# Designing a minibinder for an SCP2 domain-containing protein

A phenylalanine juts from a helix of the target, an SCP2 domain-containing protein from Comamonadaceae, amid a mix of greasy and charged side chains. An 82-residue helical minibinder faces this site with its first two helices. All structures and binding effects here are computed, not measured.

Target: MSSHTTHTSLAERFASLAPHVNANACLVHRGRALTADLVIVVGTARFLLRIHQGEVVEVTQRFALFHPCALFVQGTAKAWERLWEKVPPPGWHDLFALHKRGEMVIEGDTRLLFSHLQYLKDVLEMPRHVPADA

Starting binder: GNDEFARRAARRMVEIIDDLDDDDRFAILKYLVQFAHEYGILDEVVEIVRSDGNFKSYFDEYYEDVADEYDREAVEAFRRAI

Predicted structure:
């Protein structure tokens, strides 16, 4: 099925995030103090991203509507598409640039967000570094 | 709106900066400059960071690294303002 596709959807790219994060031992180690549930919306696809001591242990679209989460990050499909380009255009290159444009909503525990900011950015930007069809 | 988020973010970043290790502190210094510049709130961010007596010392320690990774002119303007 997927072997016939030359293009992977944004939702599919996000859904396959965990192996890529978890294979990066340096990244997992940097996030070792973070255990939290995040809700990430990629266009219309709504994901629960569960992190345990820097390891992504679950990425699922099947979870309760009001599941408690530490952070909520919602971006338009265009926002995530641009963010995940190998060389993103200026103004589309990181979460806060997207937030400034009104293309991304970031809400929740700001202490957690800024205490782990580089880790969280690296995790959410991981598809940028994964070649299409990889 | 979006500038309210940036002001709240800047206050949070300053509240935690003393507790961070060197790598995380460097990241926060860079993002404070980025927020001041990109959201057009330099004066407000300067007031926020001045509430932390250690901030200028942290910023001066990492100045060249921040200027190498972000818009040098913006970093220089930020340094002059704090």

Mutations are always in the binder, and residues numbered 94 or higher are the target's. Each mutant is made from, and compared with, the best design so far.

## F5M, K30F, Y31M and E38G

Phe5 packs against the target's Phe96, His99 and Ile106, and Tyr31 against Phe96, Leu117 and Lys121. Lys30 grazes Gln118, while Glu38 makes a backbone hydrogen bond to Lys100. Do these mutations raise affinity, lower it or leave it alone?

Predicted affinity falls sharply, and no reliable pose emerges. Losing two aromatic rings is a plausible cause, though no mutation is isolated.

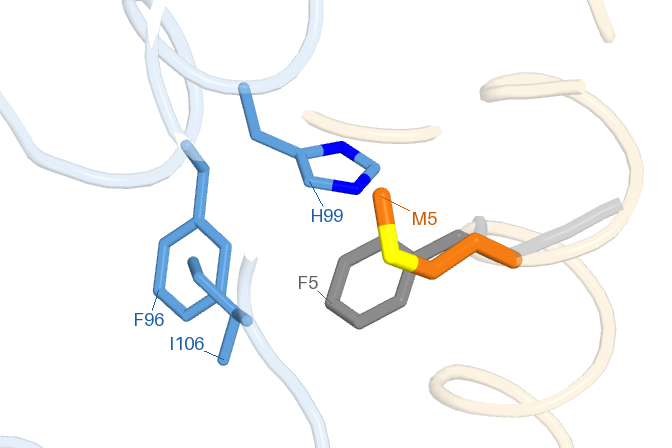
F5M overlaid on the earlier pose near Phe96, His99 and Ile106, with the old side chain gray, the new one orange and target residues blue. Throughout, dashed lines are the polar contacts of just the one model drawn; the text follows the consensus of the predictions, so the two can differ.

## I16P

Ile16, in helix 1, rests on Arg111, Phe114 and Ser115. Would proline destabilise the complex?

Yes, the modelled complex is severely destabilised, with no dependable arrangement. Proline lacks a backbone amide hydrogen and probably distorts the helix.

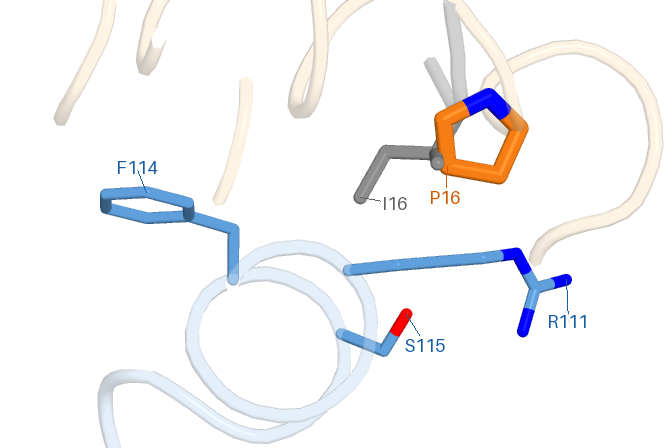
I16P beside Arg111, Phe114 and Ser115.

## A27L

Ala27, in helix 2, has no consistent target contact. Does binding survive leucine intact?

Yes, and it is predicted to improve. Leu27 reaches Leu117 and Gln118, apparently covering surface that alanine is too short to bury. A27L is kept.

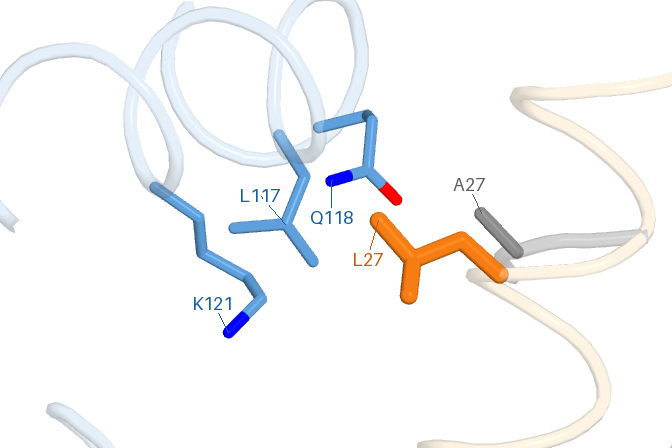
A27L beside Leu117, Gln118 and Lys121.

## I28A

Neighbouring Ile28 packs against Phe114. Would alanine loosen the binder's hold?

Yes, the predicted hold loosens greatly, leaving no convincing pose. The smaller side chain probably opens a cavity beside the target's ring.

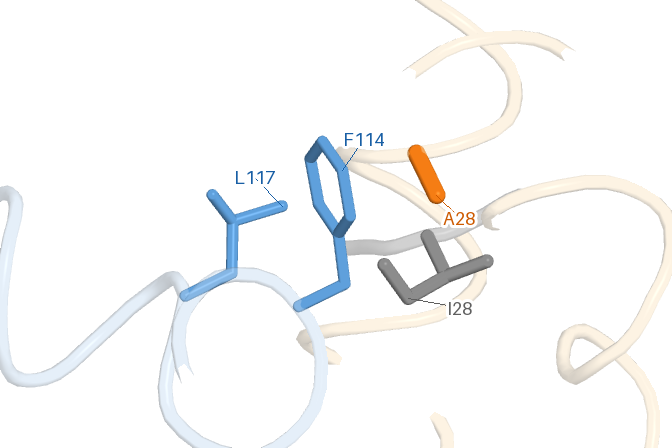
I28A beside Phe114 and Leu117.

## D23L, D24E, F35Q and E38Q

Asp23 forms a salt bridge with the target's Arg30, and Phe35 packs on Phe96. Asp24 brushes Ser115 and Gln118, and Glu38 brushes Lys100. Do these mutations compromise recognition?

Yes, predicted recognition suffers badly, and the binder finds no settled position. Lost aromatic packing or the broken salt bridge could be responsible.

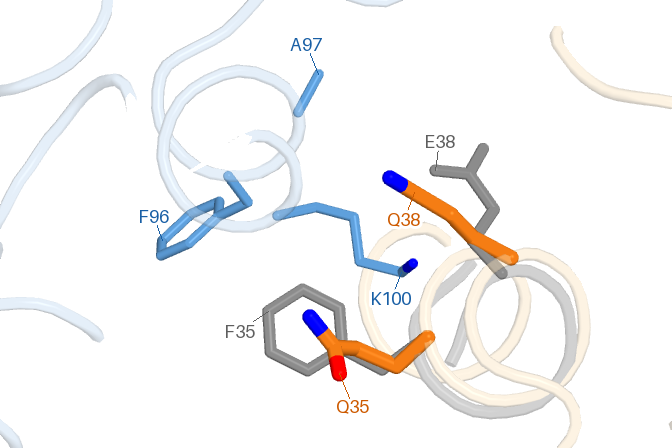
F35Q and E38Q overlaid on the earlier pose near Phe96, Ala97 and Lys100.

## N2A, R12T and D24N

Asn2 hydrogen-bonds to the Lys100 backbone. Arg12 bonds to Thr110 and packs on Thr110, Arg111 and Phe114, while Asp24 lies lightly against Ser115 and Gln118. What happens to binding?

Predicted binding becomes much stronger, and all three are kept. Ala2 loses its contact, Asn24 still only grazes the target, and Thr12 retains Thr110 and Arg111. Removing a positive charge beside Arg111 may help, but the contacts alone don't explain the gain.

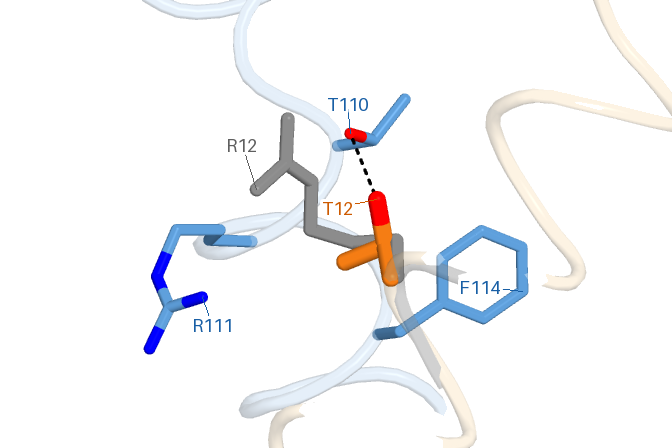
R12T beside Thr110, Arg111 and Phe114.

## R8E, T12D, I16Y and L27T

Arg8 hydrogen-bonds to the Gly108 backbone, and Thr12 to Thr110. Ile16 covers Phe114 and Ser115, and Leu27 covers Leu117 and Gln118. Is this set affinity-enhancing, affinity-reducing or neutral?

It is predicted to be strongly affinity-reducing. Glu8 loses contact, Asp12 keeps only its hydrogen bond, and Tyr16 turns to Arg111, which loses its salt bridge with Glu15. New hydrogen bonds from Tyr16, Thr27 and Glu38 apparently cannot offset the losses.

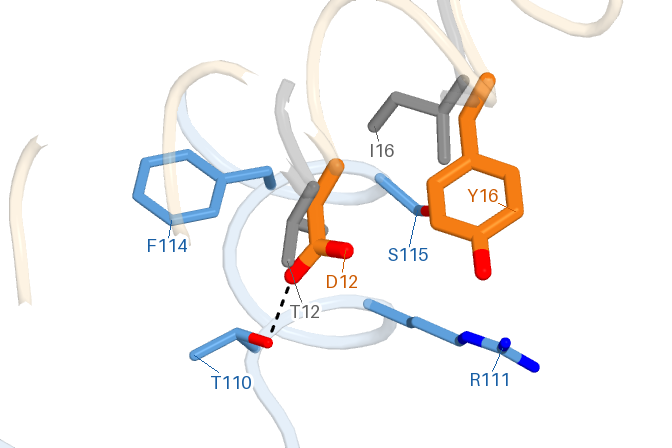
T12D and I16Y beside Thr110, Arg111, Phe114 and Ser115.

## F5L, I16V, L27I and Q34K

Phe5 spans Phe96, His99 and Ile106, Ile16 sits on Phe114, Leu27 meets Leu117, and Gln34 hydrogen-bonds to Asp94. Would these swaps destabilise the complex?

Yes, computed stability drops steeply. Leu5 reaches only His99, Val16 hardly touches the target, and Tyr39 loses its bond to His99. Ile27 keeps its contacts and Lys34 gains a salt bridge with Asp94, so thinner packing along helix 1 is the likelier cause.

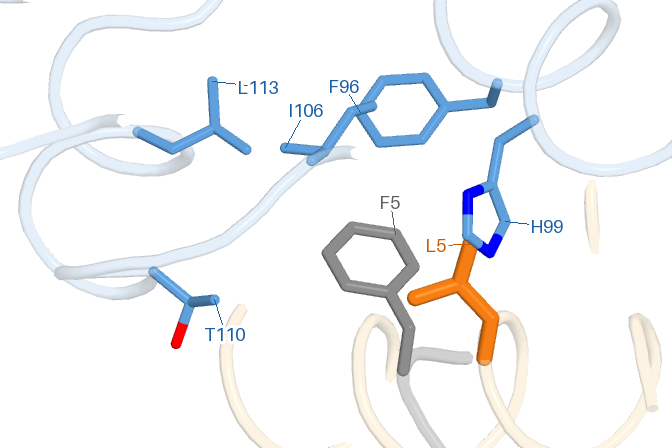
F5L beside Phe96, His99, Ile106, Thr110 and Leu113.

## I16D

Ile16 lies against Phe114 and Ser115, close to Arg111. Does binding survive aspartate intact?

No, predicted binding weakens greatly. Asp16 pairs with Arg111 but abandons Phe114 and Ser115, and Tyr31 loses its hydrogen bond to Lys121. An exposed salt bridge seems a poor trade for hydrophobic packing.

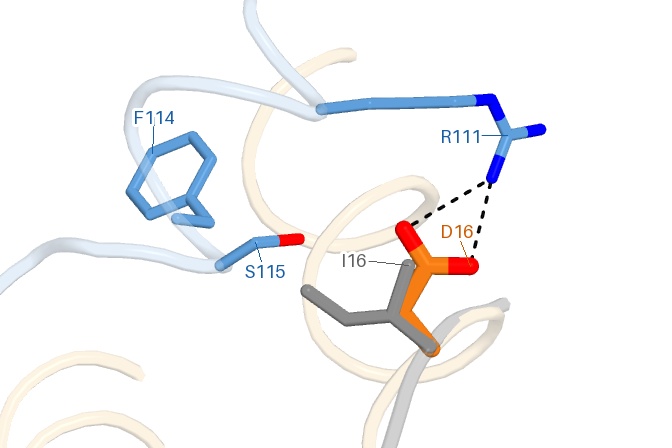
I16D beside Arg111, Phe114 and Ser115.

## D3L

Asp3, early in helix 1, makes no lasting target contact. Would leucine loosen the hold?

No, the predicted hold is about the same. Leu3 also stays clear of the target, and the mutation is not kept.

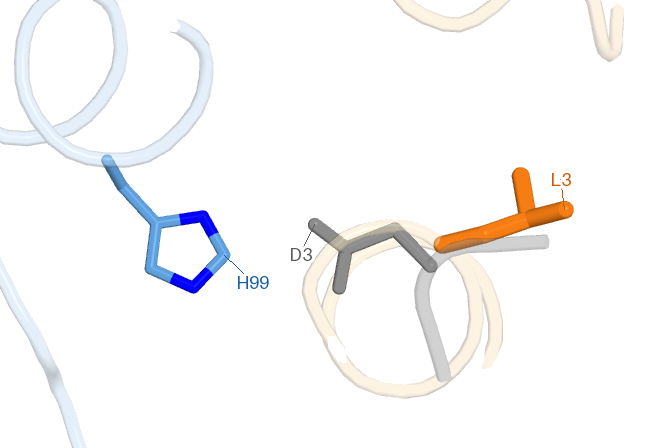
D3L with the target's His99.

## M13I

Met13 packs against Phe114. Does isoleucine compromise recognition?

No, modelled recognition is essentially unaffected. Ile13 meets the same ring, suggesting that either hydrophobic shape serves. Methionine stays.

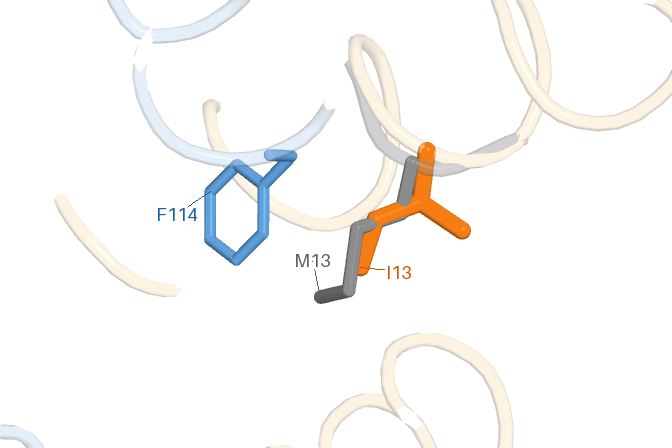
M13I beside Phe114.

## R8F and I16V

Arg8 bonds to the Gly108 backbone, and Ile16 contacts Phe114 and Ser115. What do these mutations do to binding?

Predicted binding hardly changes, and neither is kept. Phe8 packs on Thr110, and Val16 on Arg111 and Phe114. Valine is tolerable here, so it may not be what harms the earlier F5L mutant.

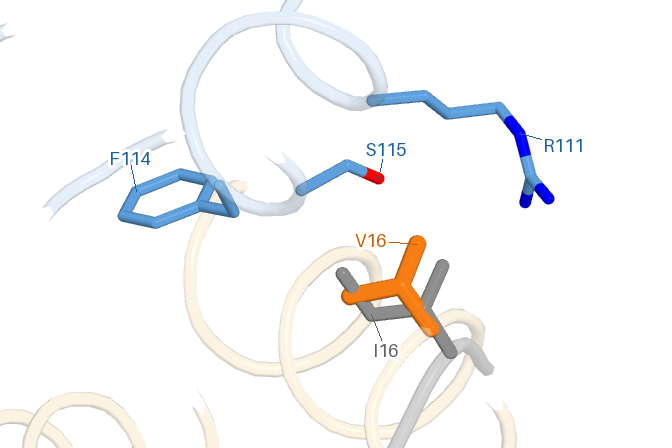
I16V beside Arg111, Phe114 and Ser115.

## D3F, R8F, I28T and E38K

Asp3 is off the interface, Arg8 bonds to Gly108, Ile28 packs on Phe114, and Glu38 skims Lys100. Does affinity rise, fall or hold steady?

Computed affinity falls heavily, without a trustworthy pose. Since R8F is tolerated elsewhere and I28A is not, polar Thr28 is the main suspect, though Lys38 might also repel Lys100.

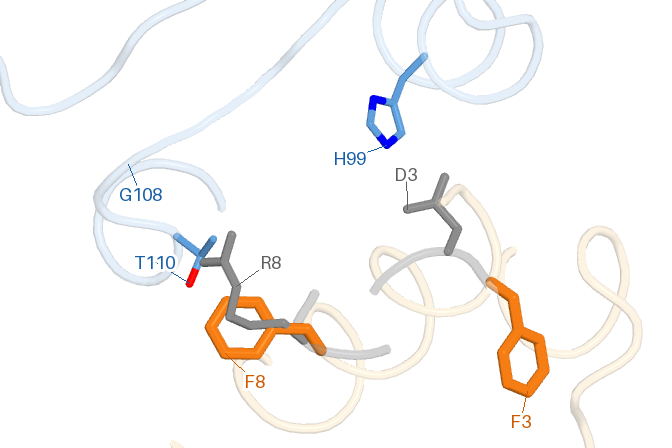
R8F and D3F with His99, Gly108 and Thr110.

## E15D

Glu15 forms a salt bridge with Arg111. Would the shorter aspartate destabilise the complex?

No, predicted stability stays about level. Asp15 scarcely reaches Arg111, suggesting that the bridge contributes little. The mutation is set aside.

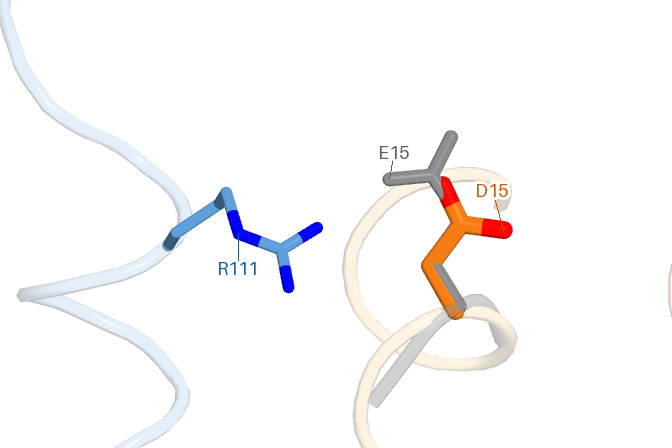
E15D beside Arg111.

## S51A and Y62Q

Ser51 in helix 3 and Tyr62 in helix 4 lie away from the target. Does binding survive both mutations intact?

Yes, predicted binding improves, and both are kept. Neither new residue touches the target, so contacts offer no explanation. Alanine favors helices and might steady the fold.

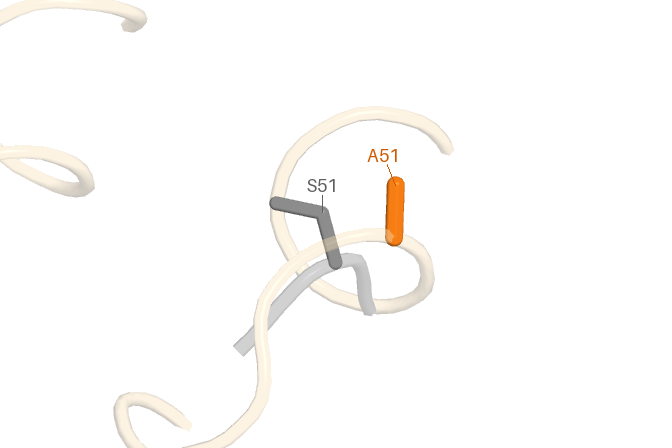
S51A, with no target residue close enough to draw.

## A9S, E15A, I48L and D52K

Ala9 packs on Phe114 and Glu15 pairs with Arg111, while Ile48 and Asp52 sit in helix 3, off the interface. Would these mutations loosen the hold?

No, they are predicted to tighten it, and all four are kept. Ser9 still meets Phe114, while Ala15, Leu48 and Lys52 make no steady target contact. Ile16 firms up against Ser115 and Tyr39 gains a bond to the Phe96 backbone, hinting at better seating that cannot be credited to one mutation.

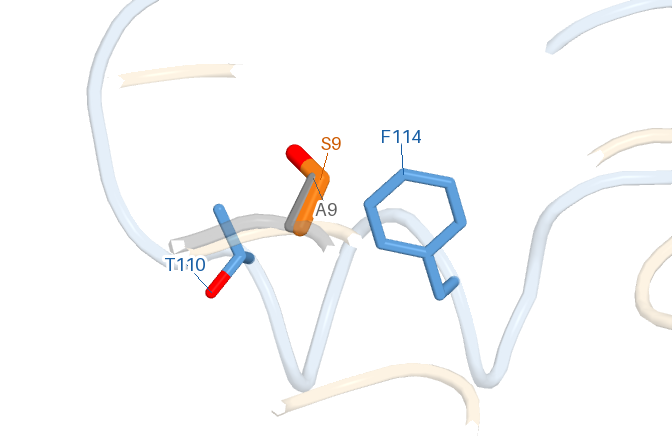
A9S beside Thr110 and Phe114.

## F35I

Phe35, in helix 2, packs against Phe96. Does isoleucine compromise recognition?

Yes, predicted recognition is severely compromised, so phenylalanine stays. Ile35 misses the target, Tyr31 and Tyr39 lose hydrogen bonds to Lys121 and Phe96, and Ile16 leaves Ser115. The ring's reach probably helps seat the whole interface.

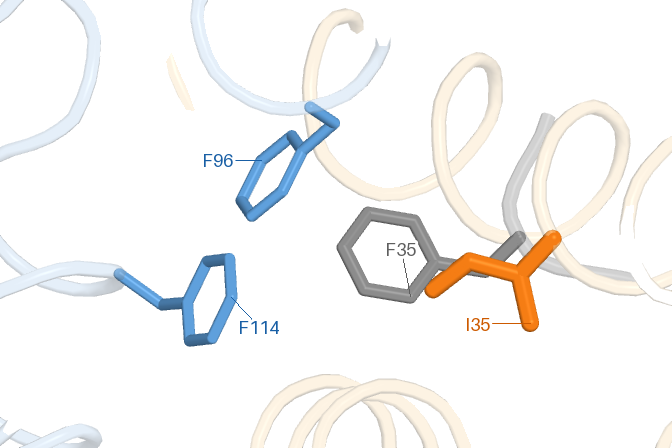
F35I with Phe96 and Phe114.

## What the target asks of a binder

The best design overall carries N2A, A9S, R12T, E15A, D24N, A27L, I48L, S51A, D52K and Y62Q. Its interface is confidently modelled, and its predicted binding is far better than the starting design's.

Final binder: GADEFARRSARTMVAIIDDLDDDNRFLILKYLVQFAHEYGILDEVVELVRAKGNFKSYFDEQYEDVADEYDREAVEAFRRAI

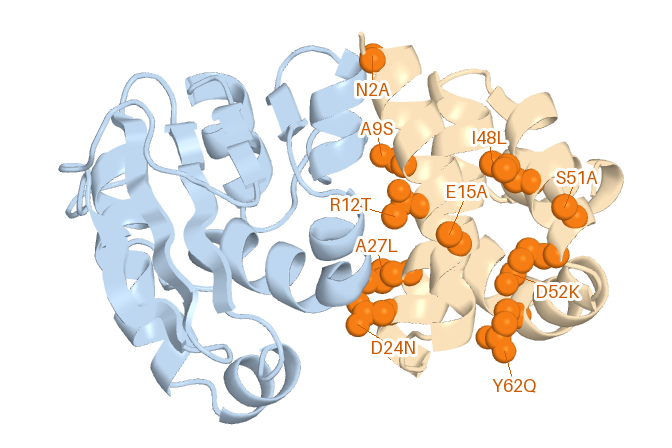
The final complex, with the target pale blue, the binder pale orange and side chains that differ from the start as orange spheres.

The predictions favor a hydrophobic cradle around the target's Phe114: isoleucine at binder position 28, isoleucine or perhaps valine at 16, and methionine or isoleucine at 13, with a small residue at 9. Leucine at 27 extends the packing to Leu117 and Gln118.

Around Phe96 they favor aromatic rings. The evidence is direct for Phe35, whereas Phe5 and Tyr31 are changed only alongside other residues. Polar contacts line the edge, with Thr12 bonding to Thr110, Asn24 to the backbone of Leu117 and Gln118, Gln34 to Asp94, and Tyr39 to His99.

The predictions argue against proline or aspartate at 16, shrinking Ile28, and removing the ring at 35. Salt bridges to Arg111 appear dispensable, and not worth the loss of hydrophobic packing.